Student: How does a nanobody grip a site where hydrophobic side chains lie among charged and polar ones, across helices and a strand? The target is a RelE/ParE family toxin from a type II toxin-antitoxin system.

Target: MSFKIKFSKNLEEILRRLKRKDYALFLRIQKKIIQISNSDEVSIQHFKNLRGDLSNYKRVHIGHFVLLFRVEGNTIIFEDFRHHDKAYQR

Starting nanobody: QVQLQESGGGLVQAGGSLRLSCTTSGFTSNRYFMSWFRQAPGEEREFVGAIYVSLGLTDYADSVEGRFTISRDNAKNTFYLQMNSLKTEDTAVYYCARILIDRGRPNNPRGVDVWGQGTQVTVSS

Predicted complex (target, then binder):
């Protein structure tokens, strides 16, 4: 069964800004979002979780940044894009 | 009321190009996918490509990647499917379709909440 997709308002704003300001990085993020969105229930578990209190979030690296997302029921929620040094902040 | 209208279909020789249009009305949000699907006689509807309107994110089926491009003209409430290097296997009825972001993936026809009526594309050898 395929996943439904949601984007947080925060991530949408970040991506709109990047599309204007750093189109190459935007395209790398787009490719990763598409890859994640095409996952099934088994393959999505191969993405690494954050540690500790944020362990329900999954992450993927894009250069020095991370794309944060989570799975809630049958929905993938793309939450944030931030520098890897800040990945554990709420 | 939300409506979609395709146009631009026709007969074209293999190797040629054609541009389809999908005119929208009654849309109040940009948090949706505009998807293109196609259906050859006797086949199931097949995903062609999509754009997430709010972000301009695009995705294409492997069979059309590099040949087809989705674009948007906000001033005219119109989406385009530019089809280049057409092959006879591209012959089909082409549909534009809306999928709300919260209802599913852009490539799943079961998530479509509004279909267009379709436009025929025929590619001759």
């Amino acid at each position: 069964m395929s996943f439904k997709i949601k984007f947080s308002k925060n991530l949408e704003e970040i991506l709109r800004r990047l599309k204007r300001k750093d189109y190459a990085l935007f395209l790398r993020i787009q490719k990763k979002i598409i890859q994640i969105s095409n996952s099934d229930e088994v393959s999505i578990q191969h993405f690494k979780n954050l540690r500790g209190d944020l362990s329900n979030y999954k992450r993927v690296h894009i250069g020095h940044f991370v794309l944060l997302f989570r799975v809630e029921g049958n929905t993938i929620i793309f939450e944030d894009f931030r520098h890897h040094d800040k990945a554990y902040q709420r | 009321q939300v409506q979609l209208q395709e146009s631009g279909g026709g007969l074209v020789q293999a190797g040629g190009s054609l541009r389809l249009s999908c005119t929208t009305s009654g849309f109040t949000s940009n948090r949706y996918f505009m998807s293109w699907f196609r259906q050859a006689p006797g086949e199931e509807r097949e995903f062609v490509g999509a754009i997430y309107v709010s972000l301009g994110l695009t995705d294409y089926a492997d069979s059309v990647e590099g040949r087809f491009t989705i674009s948007r003209d906000n001033a005219k409430n119109t989406f385009y499917l530019q089809m280049n290097s057409l092959k006879t296997e591209d012959t089909a009825v082409y549909y534009c379709a809306r999928i709300l972001i919260d209802r599913g993936r852009p490539n799943n026809p079961r998530g479509v909440d509004v279909w267009g009526q379709g436009t025929q594309v025929t590619v001759s050898s």

Tutor: It has to bury the greasy parts without stranding polar groups. Every structure and outcome here is computed, and none is measured. Numbering runs sequentially along each chain, not by an antibody scheme. Each design is made from the best so far, the baseline, and compared with it. The starting nanobody has no reliably predicted position on the target.

Student: Does L57->G/D59->E, in CDR2, make it bind better?

Tutor: No, it is predicted to bind worse. It loses a hydrophobic side chain and lengthens an acidic one, but without a trustworthy pose, contacts cannot explain why.

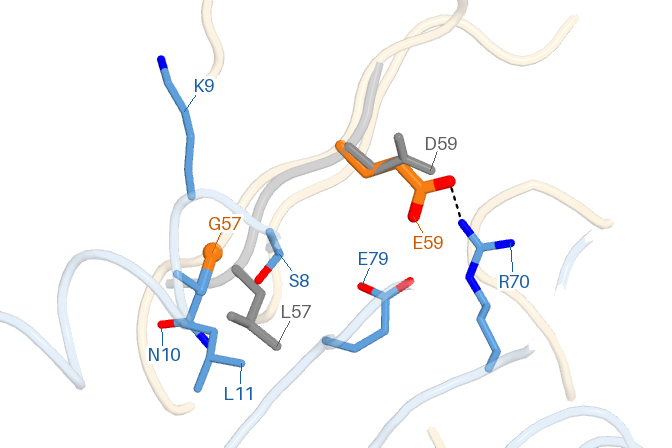
L57->G/D59->E near target K9, N10 and R70, with the old binder overlaid on the new pose; old side chains are gray, new ones orange and target residues blue. Only one of the repeated predictions is pictured each time, with dashes for its possible hydrogen bonds; the description keeps to bonds found in a majority of the models.

Student: What would you anticipate from L55->Q/G104->W?

Tutor: A predicted decline. CDR2 trades leucine for a polar amide, and CDR3 swaps flexible glycine for a bulky ring. Placement stays uncertain, and neither can be blamed alone.

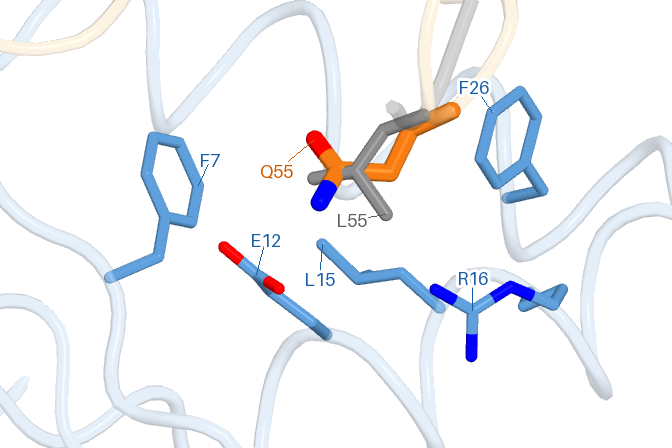
L55->Q near target F7, E12 and L15.

Student: Suppose Y52->D/L57->V goes in. What happens?

Tutor: Modelled binding decreases. In CDR2, an aromatic ring becomes an acid and a leucine shrinks, with no dependable contacts to interpret.

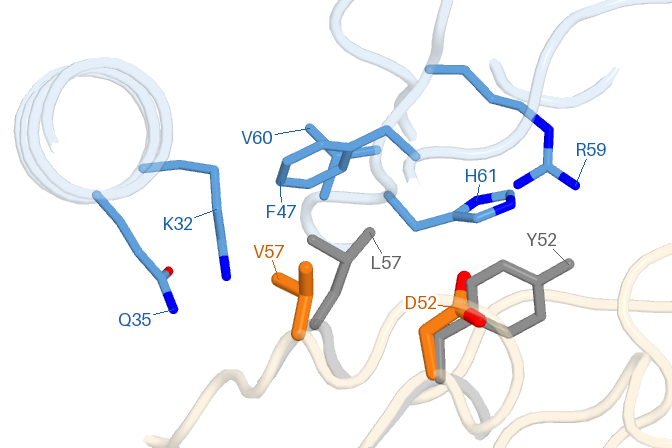
Y52->D/L57->V near target K32, F47 and R59, with the old binder overlaid on the new pose.

Student: What does Y52->L/R105->S do to affinity?

Tutor: It lowers predicted affinity. CDR2 loses a ring and its hydroxyl, CDR3 loses a positive charge, and the docking remains unresolved.

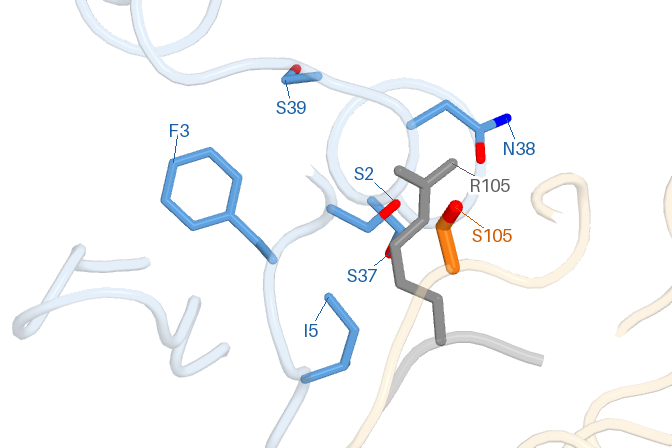
R105->S near target S2, F3 and N38.

Student: Does R31->K/L57->Y/D59->I help?

Tutor: No, computed binding is worse. CDR1 keeps its charge while CDR2 gains a ring and sheds an acid. The geometry is too uncertain to supply a reason.

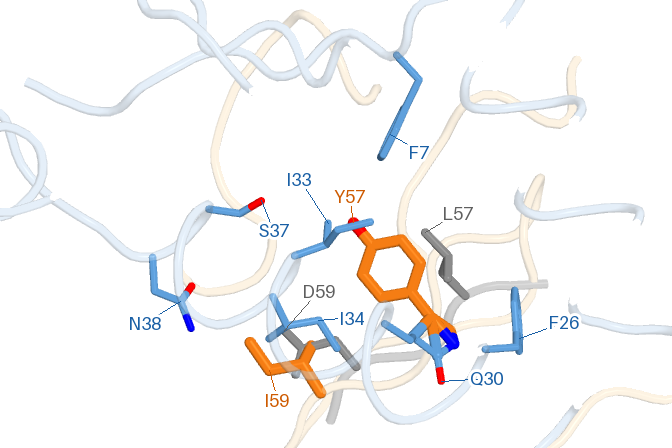
L57->Y/D59->I near target F7, Q30 and I34.

Student: What should I expect from L57->K/D102->T/N108->Y?

Tutor: A decline in predicted binding. Adding lysine to CDR2 and removing an acid from CDR3 makes the binder more positive, and 108 becomes aromatic, but no clear pose emerges.

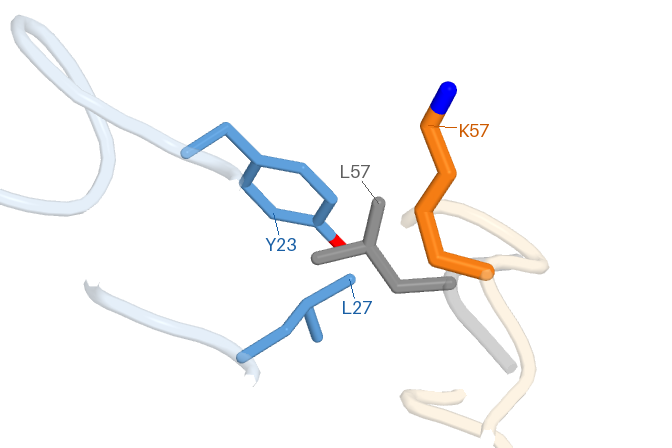
L57->K near target Y23 and L27, with the old binder overlaid on the new pose.

Student: What happens with I101->V?

Tutor: Predicted binding stays put. Trimming one carbon from this CDR3 side chain leaves placement unsettled, and the mutation is not kept.

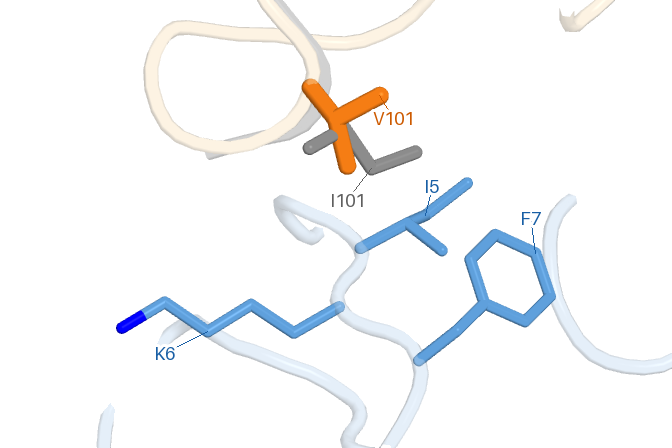
I101->V near target I5, K6 and F7.

Student: How does L57->T affect affinity?

Tutor: It lowers computed affinity. This suggests that a small polar side chain suits 57 less well than leucine, though no reliable contacts show why. The starting sequence is still the baseline.

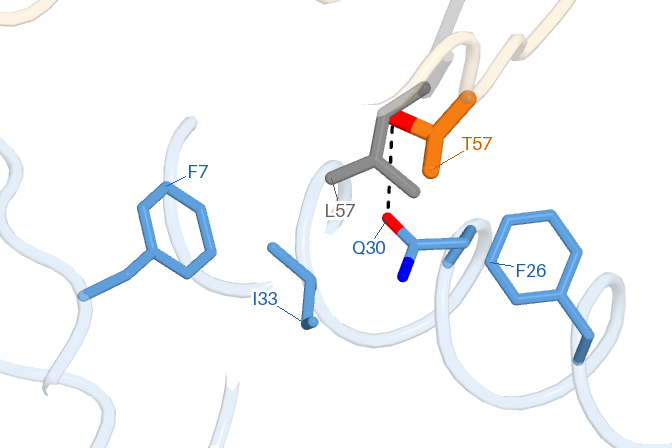
L57->T near target F7, F26, Q30 and I33.

Student: Does P106->R improve binding?

Tutor: Yes, predicted binding rises sharply, making this the baseline. The nanobody now takes a definite pose, with R106 in CDR3 hydrogen-bonding to target S37 and N38 at a helix end. Arginine offers reach and hydrogen-bond donors that proline lacks, and removing proline may also free the loop.

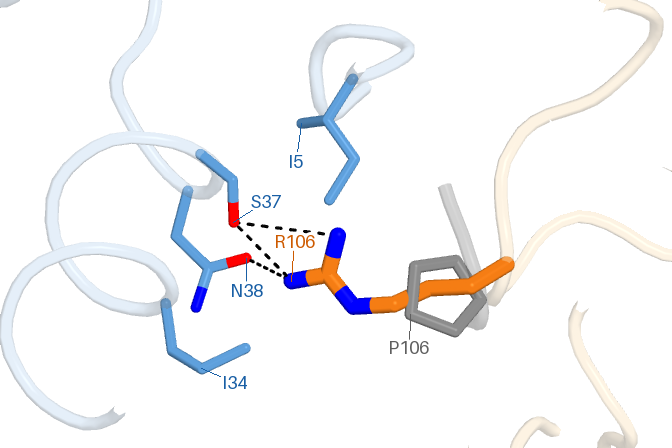
P106->R near target S37 and N38.

Student: What would you anticipate from L55->I/R106->P/N107->S?

Tutor: Essentially no predicted change, so the baseline stands. Like leucine, I55 rests against target F7, E12 and L15, and it adds F26. The backbone bond to target K19 passes from binder 55 to G56, while L57 loses target I34.

Positions 106 and 107 make no lasting contact, but binder R105 now bonds to target N38. That substitute arginine may explain why restoring proline is tolerated here.

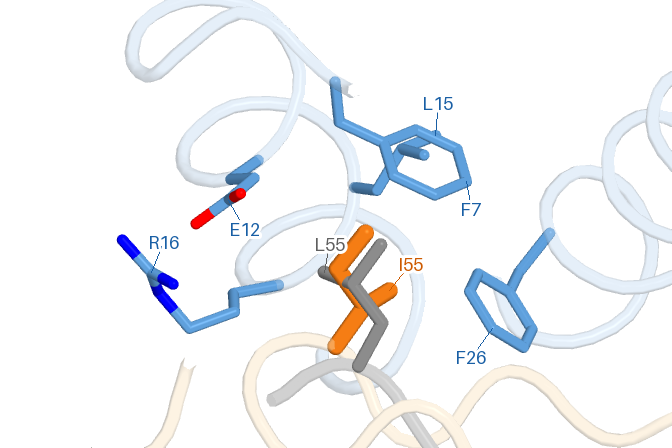
L55->I near target F7, L15 and F26.

Student: If S54->W is introduced, what happens?

Tutor: Modelled binding decreases, so it is dropped. S54 in CDR2 hydrogen-bonds to target E12 and R16, whereas tryptophan only leans against them. Binder L55 also loses its bond to target K19, and L57 leaves target I33 and I34, suggesting that the ring displaces the loop.

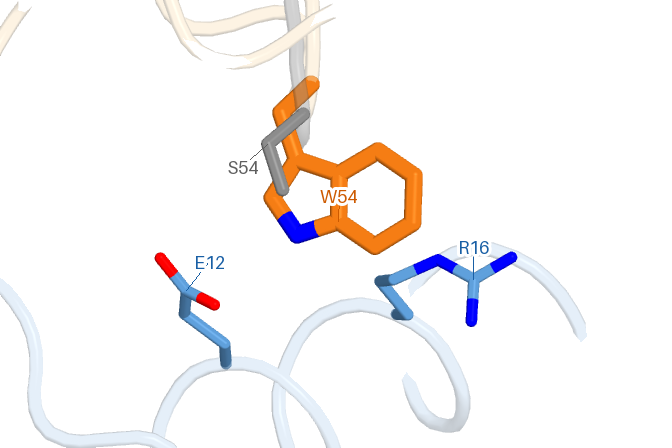
S54->W near target E12 and R16.

Student: What does L57->I do to affinity?

Tutor: Nothing meaningful in the prediction, so leucine stays. Both isomers fit against target F7, Q30 and I34, and losing the contact with target I33 appears to cost little.

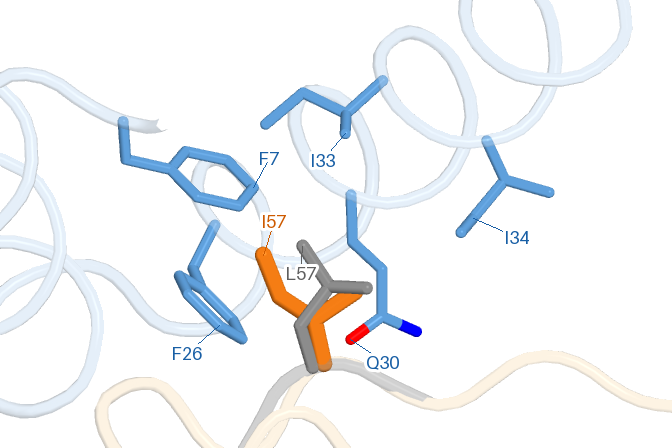
L57->I near target F7, Q30, I33 and I34.

Student: Does S54->G/L55->R bind better?

Tutor: No, it is predicted to bind far worse, and the pose becomes unreliable. Glycine removes the hydroxyl that bonds to target E12 and R16, while arginine puts a charge where L55 meets the hydrophobic target residues F7 and L15. Either could be responsible, and neither is kept.

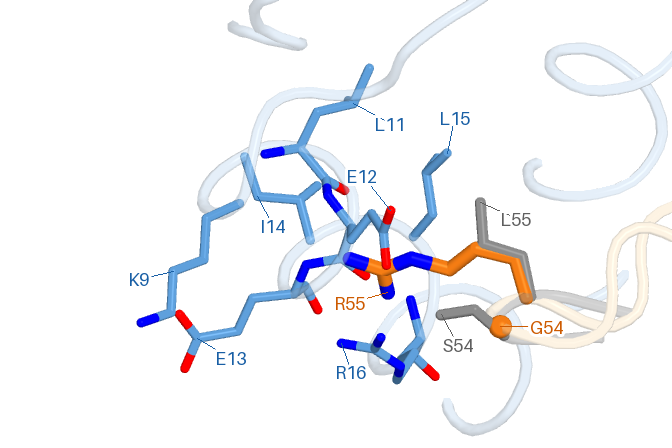
S54->G/L55->R overlaid on the earlier design's pose, near target E12, L15 and R16.

Student: What should I expect from L57->I/D59->L?

Tutor: A predicted improvement, and both carry forward. Since L57->I alone is neutral, D59->L seems to make the difference, at least alongside I57. Aspartate and leucine both lie against target I34, but leucine presumably covers it without the cost of burying a charge.

Elsewhere, binder I101 gains target K6, and T58 loses its backbone bond to target Q30. R106 trades its earlier bonds for ones to the target backbone at F3 and S37.

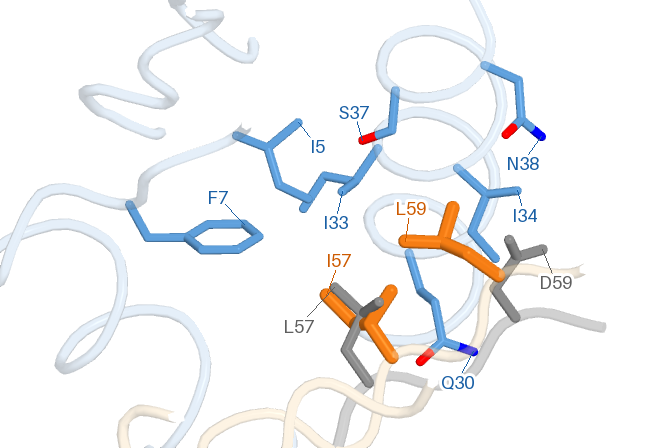
L57->I/D59->L near target F7, I33 and I34.

Student: Suppose S54->R/L59->Y/R105->S goes in. What happens?

Tutor: Computed binding increases, and this becomes the baseline. R54 replaces serine's hydrogen bonds with salt bridges to target E12 and E13, which may outweigh sitting beside the like charge of target R16. Y59 still covers target I34 and adds a hydrogen bond to S37, suiting a spot where greasy and polar surfaces meet.

S105 only grazes target S2, F3 and K4, whereas arginine rests against K4. Binder R106 regains target N38, and binder F33 loses target I5. No single mutation can take the credit.

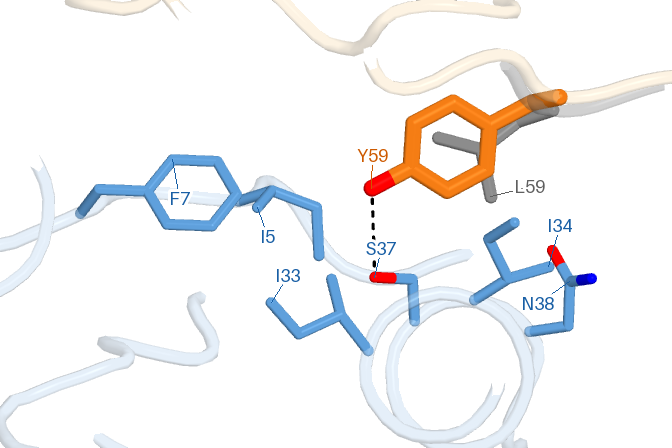
L59->Y near target I34, S37 and N38.

Student: What does Y52->L/R54->E/Y59->L do to affinity?

Tutor: It lowers predicted affinity greatly, leaving no credible pose, so the baseline holds. Y52 lies against target F7 and hydrogen-bonds to E12, and Y59 bonds to target S37. Leucine can make neither bond. E54 also puts an acid beside target E12 and E13, probably turning attraction into repulsion. These effects cannot be separated.

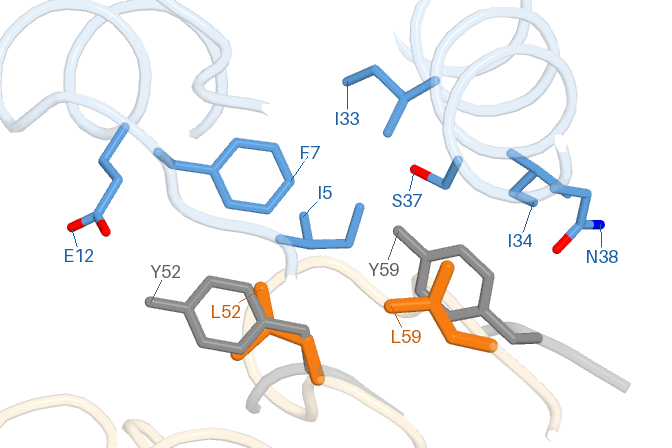
Y52->L/Y59->L near target F7, E12, I34 and S37.

Student: Does L55->Y/N107->H strengthen binding?

Tutor: No, modelled binding is far worse and the docking becomes uncertain, so both are discarded. Tyrosine may be too large for leucine's place against target F7, E12 and L15. Histidine may also fail to reproduce N107's hydrogen bond to target S2.

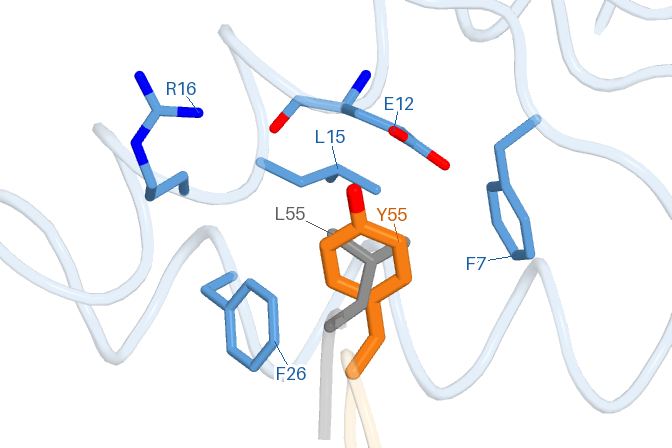
L55->Y near target F7, E12 and L15.

Student: What would you anticipate from R31->H/I101->M?

Tutor: A large predicted decline, so neither is kept. R31 in CDR1 forms a salt bridge with target E12 and a hydrogen bond to the backbone of target F7. Histidine, shorter and mostly neutral, only brushes E12. Binder R54 also loses target E13 and R16.

M101 retains isoleucine's contacts with target I5 and F7. That points toward position 31, though no design isolates it.

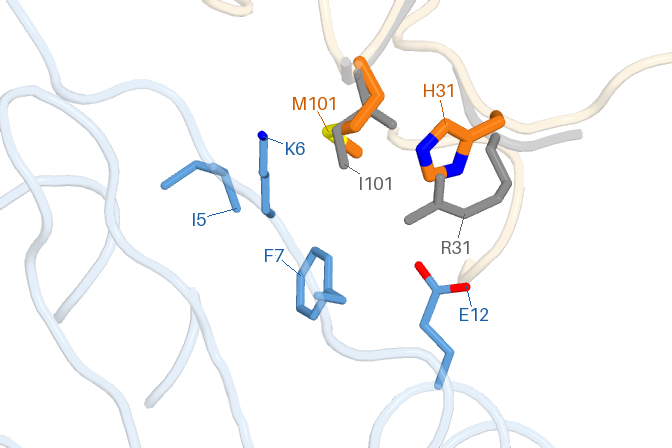
R31->H/I101->M near target I5, F7 and E12.

Student: Which design comes out best overall?

Tutor: The one carrying S54->R/L57->I/D59->Y/R105->S/P106->R. It has a confidently modelled interface and is predicted to bind far better than the start.

Its sequence: QVQLQESGGGLVQAGGSLRLSCTTSGFTSNRYFMSWFRQAPGEEREFVGAIYVRLGITYYADSVEGRFTISRDNAKNTFYLQMNSLKTEDTAVYYCARILIDRGSRNNPRGVDVWGQGTQVTVSS

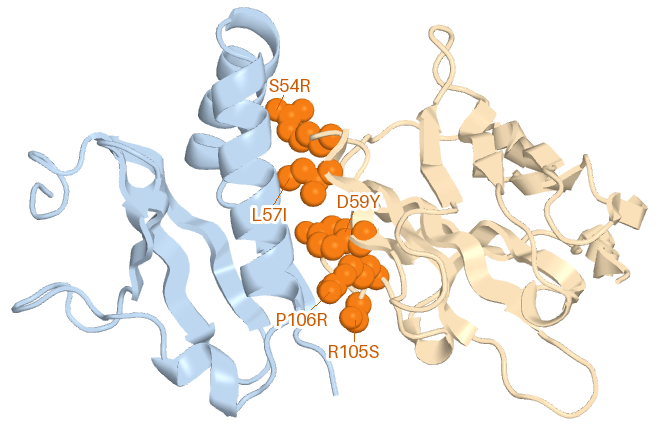
The whole final complex, with the target pale blue, the binder pale orange and side chains that differ from the start as orange spheres.

Student: So what does this target want from a binder?

Tutor: The predictions favor a hydrophobic center with polar partners around it. Medium aliphatic side chains at binder 55, 57 and 101 surround target F7 and reach its neighbors I5, L15, I33 and I34. Y52 and Y59 combine ring contact with hydrogen bonds to target E12 and S37, respectively.

On one flank, binder R31 and R54 pair with target E12, and R54 also reaches E13. On the other, a CDR3 arginine, here R106, bonds to target S37 and N38, while N107 bonds to target S2.

The predictions disfavor tryptophan at 54 and threonine at 57. With less certainty, because the mutations come in combinations, they also argue against acids at 54 or 59, polar, charged or aromatic replacements at 55, and giving up R31 or Y52.